The target was an HTH arsR-type domain-containing protein from Pseudomonadota, possibly one domain of it: MNTMIQAGAKSEQGRVFELAAELFAVLATPMRLQVLSALCEREKSVSELLAEIDTTQPNLSQHLAVLYRTGVVAKRKEGTQVIYRVQSEKAVALCRGVCTQIAIELDEPDALPPGQAISPAQIARPC

The starting binder was a nanobody, numbered here sequentially along its chain: DVQLQASGGGSVQAGGSLRLSCVASQNTLFFGAMGWYRQVPGSQRERVALIKDDGTSYAGSVEGRFTISRDNAKNSIYLQMNNLKPEDSAVYYCRAFAFGRYWGQGTQVTVSS

Modelled complex:
């Protein structure tokens, strides 16, 4: 086994993990998931998003800035308003796939809630 | 909000076939899922079939007899039910999963002995 080959594979795999972790971090906020859910229906203005999501304009604008800066959403001006749309196919695929699987599991009569499948008490063992 | 319109129920003799259709008001199959559930009076709804981007799944009692399929252009799914048995008699409901969970109205399937 060549050390050069091993280093190259680790470097490429390491870069993939870094990019994935950045995307996961952007998506790890319920507010940003709600924004993506609303935009998957169609593109929307800030006013339309505020009507659907229980939050303040400054808070929504902060999350939209994160989503825009990271390329998850795109925007354009239309007259006096800004219109947002989903841009990242991988972000939508990840969010929709995970949320779909969680929703399917919630339909199962004996399924544990996904957020409680591994509780702190079951893992922590604070002896 | 997602609206689901199911149709195609009816009465058939045992061994017969029916095809159910469900149309969604939005694209719920893009990285989502849709399926069919059924309910006999006095019982909970049970999942009959599910379709996702990466495949399909079936309840054991219908595997080999029922086939779920999709038409992405029409935002629709279908359930082809062959070799129907009296125990398949139920109200059939369309279900969609796309950030949320949505039900359609039921359609009655009745299989006579």
């Amino acid at each position: 086994m060549n050390t050069m080959i091993q280093a190259g594979a680790k470097s490429e795999q390491g870069r993939v993990f870094e990019l994935a972790a950045e995307l996961f971090a952007v998506l790890a906020t319920p507010m940003r998931l709600q924004v993506l859910s609303a935009l998957c229906e169609r593109e929307k203005s800030v006013s339309e998003l505020l009507a659907e999501i229980d939050t303040t304009q400054p808070n929504l604008s902060q999350h939209l800035a994160v989503l825009y800066r990271t390329g998850v959403v795109a925007k354009r001006k239309e007259g006096t308003q800004v219109i947002y749309r989903v841009q990242s196919e991988k972000a939508v695929a990840l969010c929709r796939g995970v949320c779909t699987q969680i929703a399917i599991e919630l339909d199962e009569p004996d399924a544990l809630p996904p957020g409680q499948a591994i509780s702190p008490a079951q893992i922590a063992r604070p002896c | 909000d997602v609206q689901l319109q199911a149709s195609g129920g009816g009465s058939v003799q045992a061994g017969g076939s029916l095809r159910l259709s469900c149309v969604a008001s939005q694209n719920t199959l893009f990285f989502g899922a849709m399926g069919w559930y059924r309910q006999v009076p006095g019982s909970q709804r049970e999942r009959v079939a599910l379709i996702k981007d990466d495949g399909t799944s079936y309840a054991g009692s219908v595997e080999g007899r029922f086939t779920i399929s999709r038409d992405n252009a029409k935002n629709s799914i279908y359930l082809q039910m062959n070799n129907l048995k009296p125990e398949d008699s139920a109200v059939y409901y369309c279900r969609a999963f796309a950030f949320g969970r949505y039900w359609g109205q039921g359609t009655q399937v009745t299989v006579s002995s």

The site was largely helical. From the binder's CDR3, Phe99 lay against the target's Ser37, Cys40, Cys95, Arg96 and Cys99, and Phe97 against its Ala103, Ile104 and Asp107. The binder's CDR1 reached the target's Arg96 and Thr100, while binder arginines 47, 95 and 101 paired with the target's acidic Asp107 or Glu108. All structures and outcomes here were computed, and none was tested experimentally.

The first step put valine in place of Phe30 and arginine in place of Gly32 in CDR1, with tyrosine in place of Phe99 in CDR3. It was computed to be unfavorable, and no reliable pose emerged. Binder positions 30 and 32 had only grazed the target's Arg96, whereas Phe99 had made extensive contact. A hydroxyl among the target's cysteines, or a positive charge near its Arg96, could each have been costly.

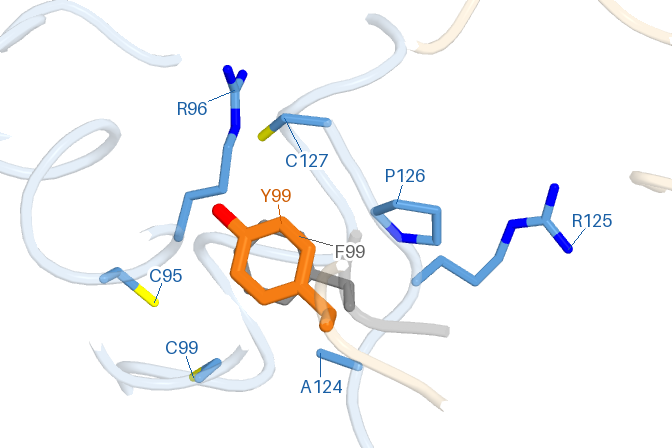
Tyrosine in place of Phe99 with target Cys95, Arg96 and Cys99; close-ups show old side chains gray, new ones orange and target residues blue. Dashes in these pictures mark polar contacts in a single prediction; the discussion ignores those that don't recur across predictions.

Isoleucine in place of Asn27, histidine in place of Leu50 and leucine in place of Phe99 came next, and were computed to be strongly unfavorable. The binder could not be placed with confidence. Its Asn27 had made a backbone hydrogen bond to the target's Arg96, and its Leu50, in CDR2, had rested against the target's Ile104. Histidine made that greasy contact point more polar, while leucine offered less surface than the ring at 99.

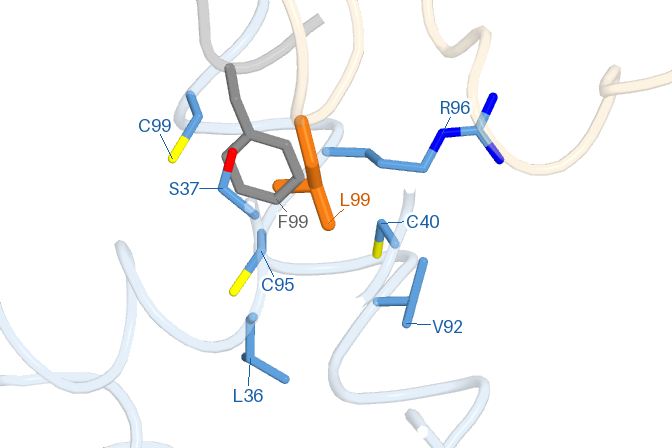
Leucine in place of Phe99 with target Leu36, Ser37, Cys40, Val92, Cys95, Arg96 and Cys99.

Tyrosine in place of Phe97, with isoleucine in place of Phe99, was computed to be unfavorable. The pose was again uncertain. Both CDR3 rings had covered largely nonpolar target surface, so either added polarity or lost bulk may have mattered.

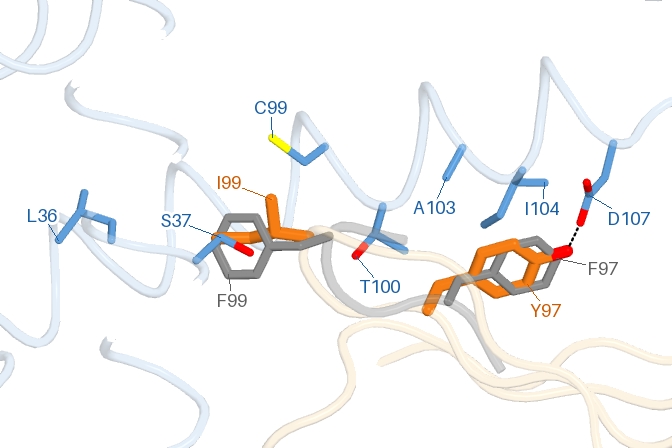
Tyrosine in place of Phe97 and isoleucine in place of Phe99 with target Leu36, Cys99, Ala103 and Ile104.

The following step introduced asparagine in place of Gly32, serine in place of Ala98 and asparagine in place of Gly100. This set was computed to be favorable and became the running best. Where glycine had scarcely reached, the binder's Asn32 lay against the target's Arg96 and Thr100 and hydrogen-bonded to the arginine. Its Ser98 kept contact with Arg96 and added backbone hydrogen bonding to Thr100, while its Asn100 remained peripheral. The binder's Phe99 also gained the target's Leu36 and Val92. Small polar groups seemed to suit this helix face, though no mutation could be credited separately.

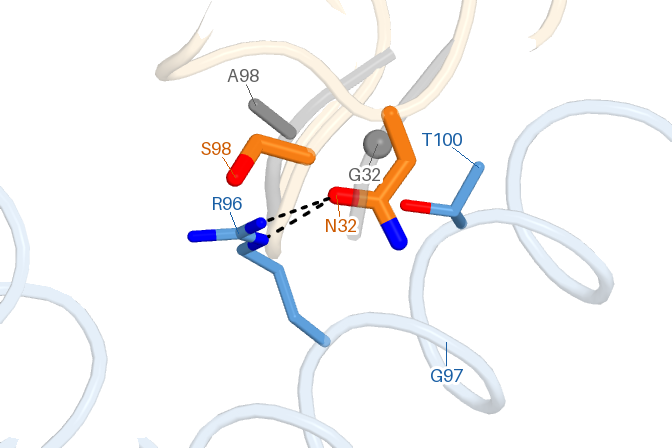
Asparagine in place of Gly32 and serine in place of Ala98 with target Arg96, Gly97 and Thr100.

With asparagine in place of Gln26 and aspartate in place of Phe99, the result was computed to be unfavorable. The pose shifted, and binder residue 26 lost its faint contact with the target's Glu41. Asp99 hydrogen-bonded to the target's Ser37 and touched its Cys99, but surrendered the rest of the ring's contacts. A polar bond was probably poor compensation for that nonpolar coverage.

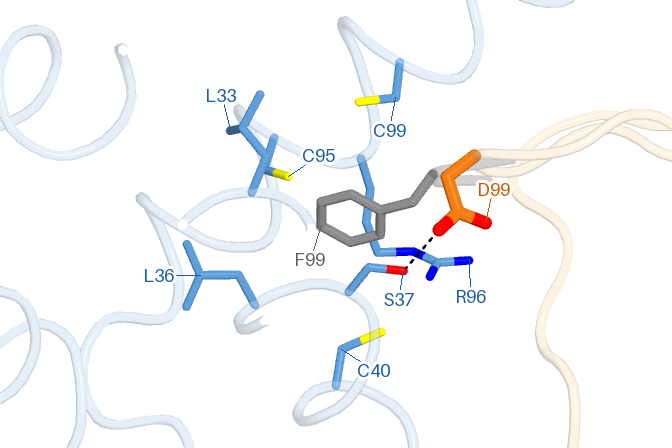
Aspartate in place of Phe99 with target Leu36, Ser37, Cys40 and Cys99.

Isoleucine in place of Leu29 and glutamine in place of Lys52 were computed to be favorable, and both were carried forward. Neither residue at binder position 29 held a steady contact at this stage. In CDR2, lysine had merely brushed the target's Gln101 and Ile104, whereas glutamine hydrogen-bonded to Gln101. Pairing two neutral amides offered a plausible explanation.

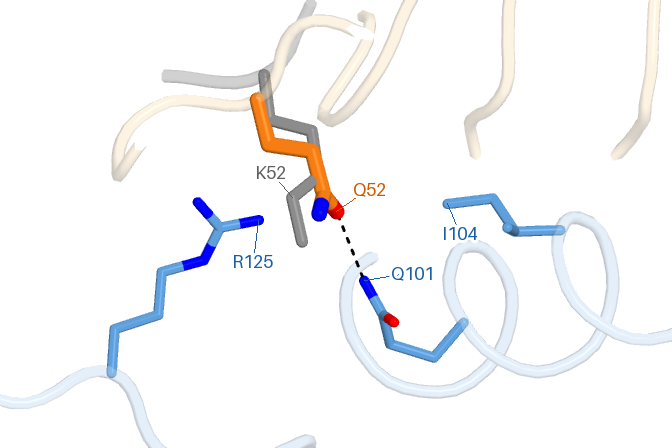
Glutamine in place of Lys52 with target Gln101 and Ile104.

Tyrosine in place of Arg95, tried alone, was computed to be strongly unfavorable. No dependable pose remained. This CDR3 arginine had formed a salt bridge with the target's Asp107, which an uncharged ring could not reproduce.

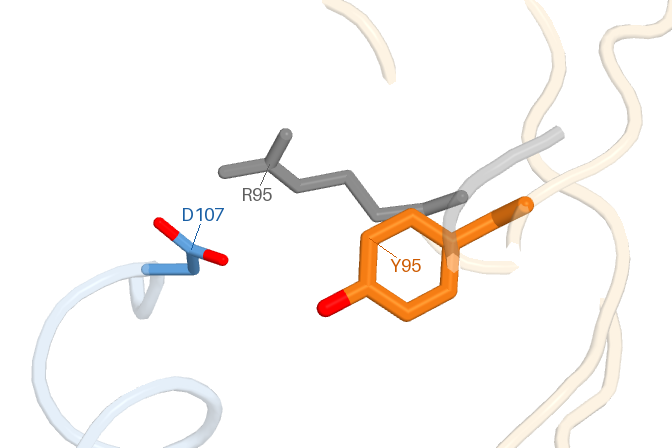
Tyrosine in place of Arg95 with target Asp107.

Another single mutation, glycine in place of Phe99, was computed to be highly unfavorable. It left the binder's position unresolved. The ring had spanned two target helices, from Leu36 and Cys40 to Val92 and Cys99, and its removal suggested that it anchored CDR3.

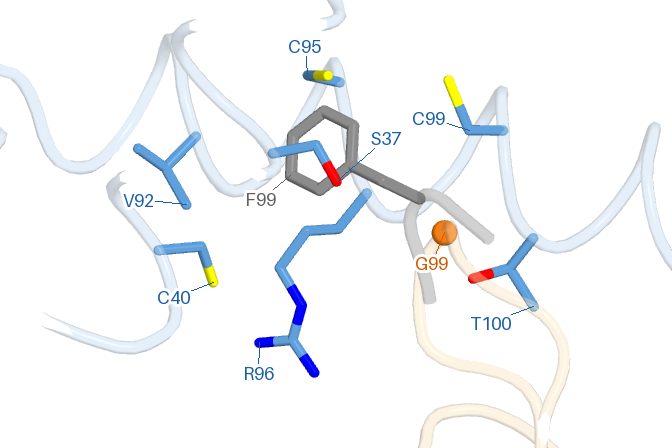
Glycine in place of Phe99 with target Ser37, Cys40, Val92, Cys95, Arg96 and Cys99.

Three CDR3 mutations followed: asparagine in place of Phe97, lysine in place of Arg101 and serine in place of Tyr102. They were computed to be very unfavorable and yielded no trustworthy pose. The binder's Phe97 had covered the target's Thr100, Ala103, Ile104 and Asp107, its Arg101 had paired with Asp107, and its Tyr102 had only skimmed the target's Glu41. Since lysine kept the charge, losing the ring at 97 seemed the likelier cause.

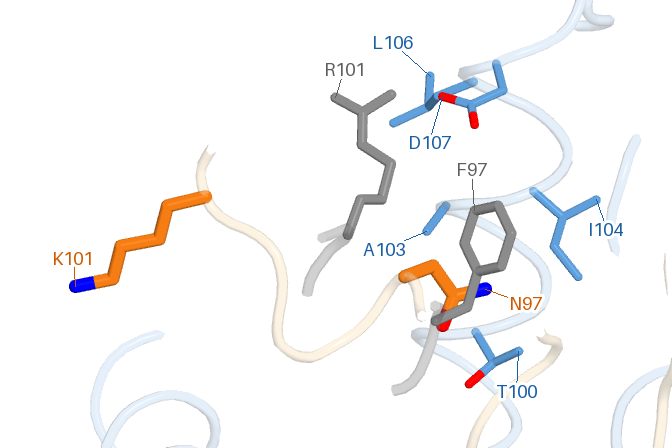
Asparagine in place of Phe97 and lysine in place of Arg101, laid onto the earlier pose, with target Thr100, Ala103, Ile104 and Asp107.

Arginine in place of Phe30 was computed to be favorable and joined the running best. This CDR1 position exchanged contact with the target's Cys40 for contact with its Arg96. Arginines can stack despite their like charges, but the contacts did not clearly explain the gain.

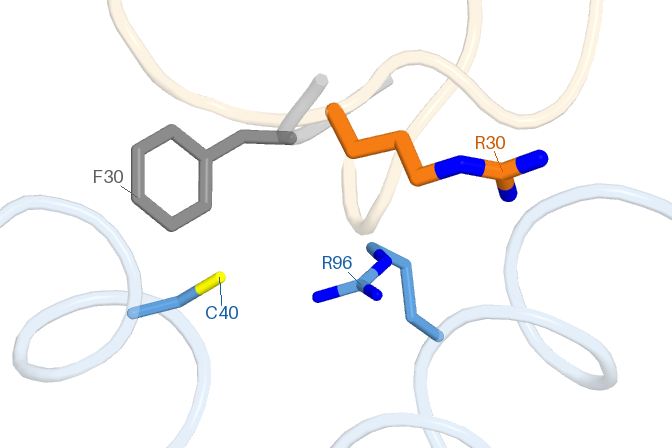
Arginine in place of Phe30 with target Cys40 and Arg96.

For leucine in place of Ile29, histidine in place of Arg95 and tyrosine in place of Phe99, the computed outcome was strongly unfavorable. The complex could not be modelled reliably. The binder's Ile29 had by now settled against the target's Glu41, but the other mutations looked riskier. Histidine, shorter and mostly neutral, was a poor partner for the target's Asp107, and tyrosine again added polarity to the anchoring ring.

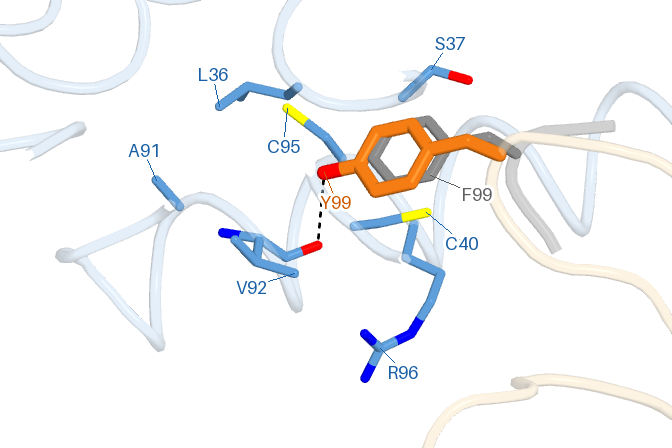
Tyrosine in place of Phe99 with target Leu36, Cys40, Val92 and Cys95.

The next step put asparagine in place of Thr28, glycine in place of Asp54 and serine in place of Arg101. Computed to be favorable, it became the running best. The binder's Asn28 turned a glancing contact into a hydrogen bond with the backbone of the target's Glu41, while binder position 54 stayed clear. Ser101 gave up arginine's contacts with the target's Ala103 and Asp107, but framework Arg47 now paired with Asp107, perhaps compensating. The binder's Asn100 gained a hydrogen bond to the target's Ser37, although its Ser98 lost the backbone-to-backbone bond with the target's Thr100.

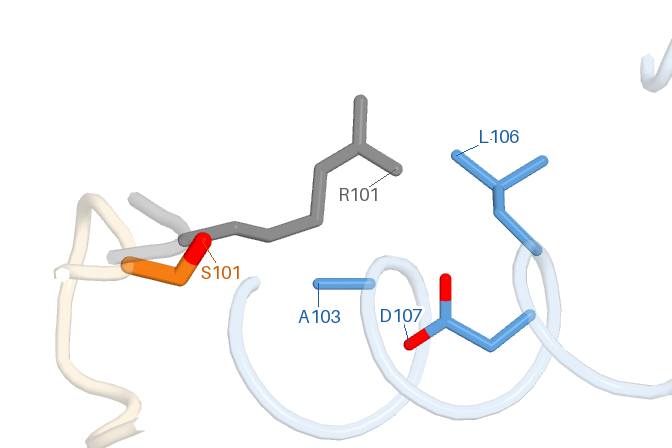
Serine in place of Arg101 with target Ala103, Leu106 and Asp107.

Valine in place of Ile29, valine in place of Phe99 and leucine in place of Asn100 were computed to be markedly unfavorable. The binder's Val29 hardly reached the target's Glu41, its Val99 lost the target's Leu36, Cys40 and Val92, and its Leu100 touched the target's Ser37 without hydrogen bonding. New hydrogen bonds from binder Gln52 and Tyr102 apparently did not offset these losses.

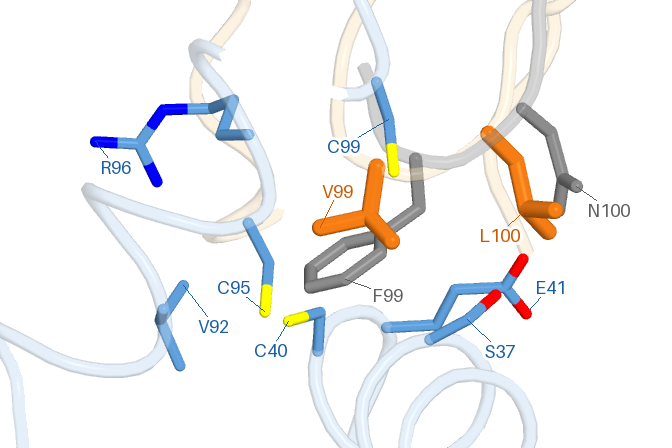
Valine in place of Phe99 and leucine in place of Asn100 with target Ser37, Cys40, Val92 and Cys95.

Aspartate in place of Leu50, together with arginine in place of Phe97, was computed to be strongly unfavorable. No convincing pose was found. Both original side chains had lain against the target's Ile104, a hydrocarbon surface presumably ill suited to charged neighbors.

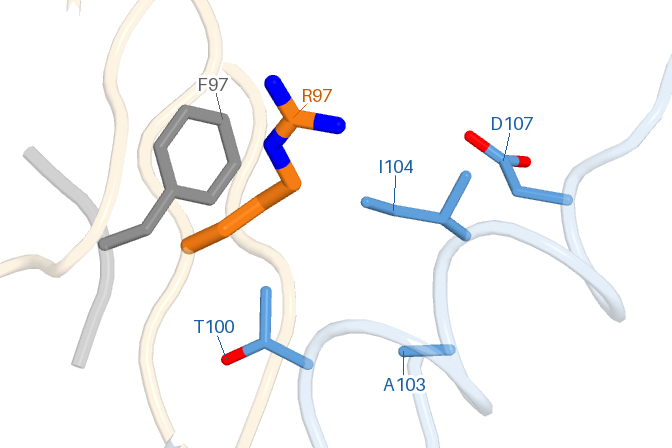
Arginine in place of Phe97 with target Thr100, Ala103, Ile104 and Asp107.

With histidine in place of Asn28 and tryptophan in place of Leu50, the design was computed to be much less favorable. The binder's His28 lost the hydrogen bond to the backbone of the target's Glu41. Its Trp50 still met the target's Ile104, but its Arg47 no longer bonded to that residue's backbone, possibly because of crowding.

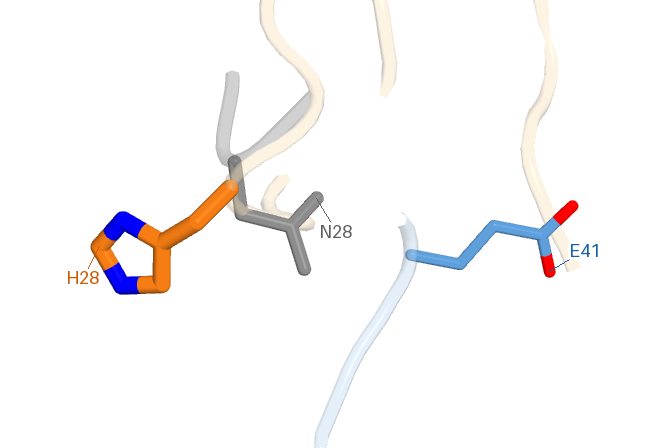
Histidine in place of Asn28 with target Glu41.

Tyrosine in place of Leu50, leucine in place of Ser98 and isoleucine in place of Phe99 were computed to be very unfavorable. Binder positions 50 and 98 kept their partners, and Ile99 lost the target's Val92 but gained its Cys99. In CDR1, Asn28 lost its bond to the target's Glu41, and Arg30 traded packing against the target's Arg96 for a backbone hydrogen bond. These modest changes did not fully explain so large a penalty.

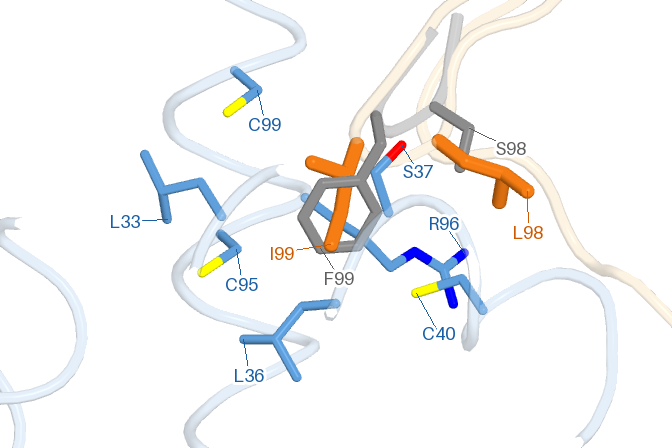
Leucine in place of Ser98 and isoleucine in place of Phe99 with target Leu36, Cys40, Cys95 and Arg96.

Glutamate in place of Ser98, with threonine in place of Asn100, was computed to be strongly unfavorable. The binder's Glu98 formed a salt bridge with the target's Arg96, and its Asn32 gained hydrogen bonds. However, binder residue 100 lost its bond to the target's Ser37, binder Asn28 lost its bond to the target's Glu41, and binder Arg30 stopped lying against Arg96. The new charge pair may have come at the expense of the surrounding fit.

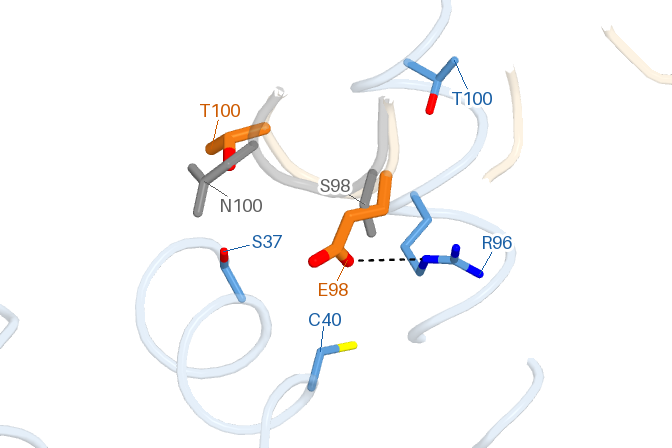
Glutamate in place of Ser98 and threonine in place of Asn100 with target Ser37, Arg96 and Thr100.

Lysine in place of Arg30, arginine in place of Asn32 and tyrosine in place of Phe97 were computed to be highly unfavorable. All kept their packing partners, but binder position 32 lost its hydrogen bond to the target's Arg96, while binder Ser98 gained one. Charge repulsion at 32 or the hydroxyl at 97 may have contributed, though the contacts left the size of the loss unexplained.

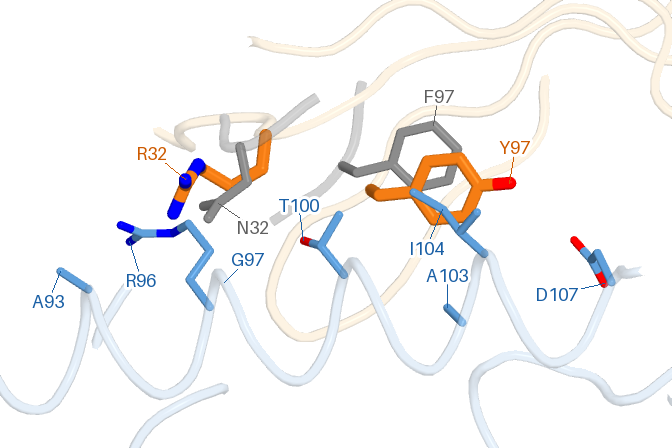
Arginine in place of Asn32 and tyrosine in place of Phe97 with target Arg96, Thr100, Ala103 and Ile104.

The best design overall combined the mutations of the fourth, sixth, tenth and twelfth steps. It was computed to be far more favorable than the start, with a confidently predicted interface: DVQLQASGGGSVQAGGSLRLSCVASQNNIRFNAMGWYRQVPGSQRERVALIQDGGTSYAGSVEGRFTISRDNAKNSIYLQMNNLKPEDSAVYYCRAFSFNSYWGQGTQVTVSS

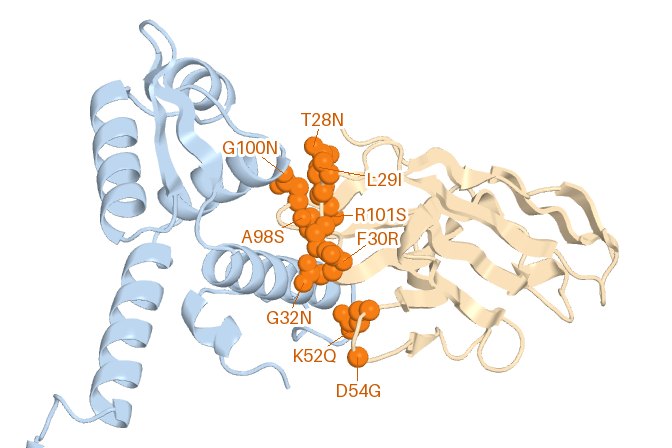
The final complex, with the target pale blue, the binder pale orange and side chains differing from the start as orange spheres.

For this target, the predictions favored a nonpolar core with polar edges. They favored phenylalanine at binder position 99, against the target's Leu36, Cys40, Val92 and Cys95, and binder Phe97 and Leu50 over the target's Ile104. The target's acidic Asp107 and Glu108 were best met by binder Arg95 and Arg47, with Arg101 dispensable in the final setting. Around the core, the predictions favored binder Arg30, Asn32 and Ser98 beside the target's Arg96, and asparagines at binder positions 28 and 100 bonding to the target's Glu41 backbone and Ser37. They argued against shrinking the two rings or making them polar, putting charge or bulk at binder position 50, and removing the charge at 95. The evidence was firmest for binder Phe99 and Arg95, whose replacements were also tested alone.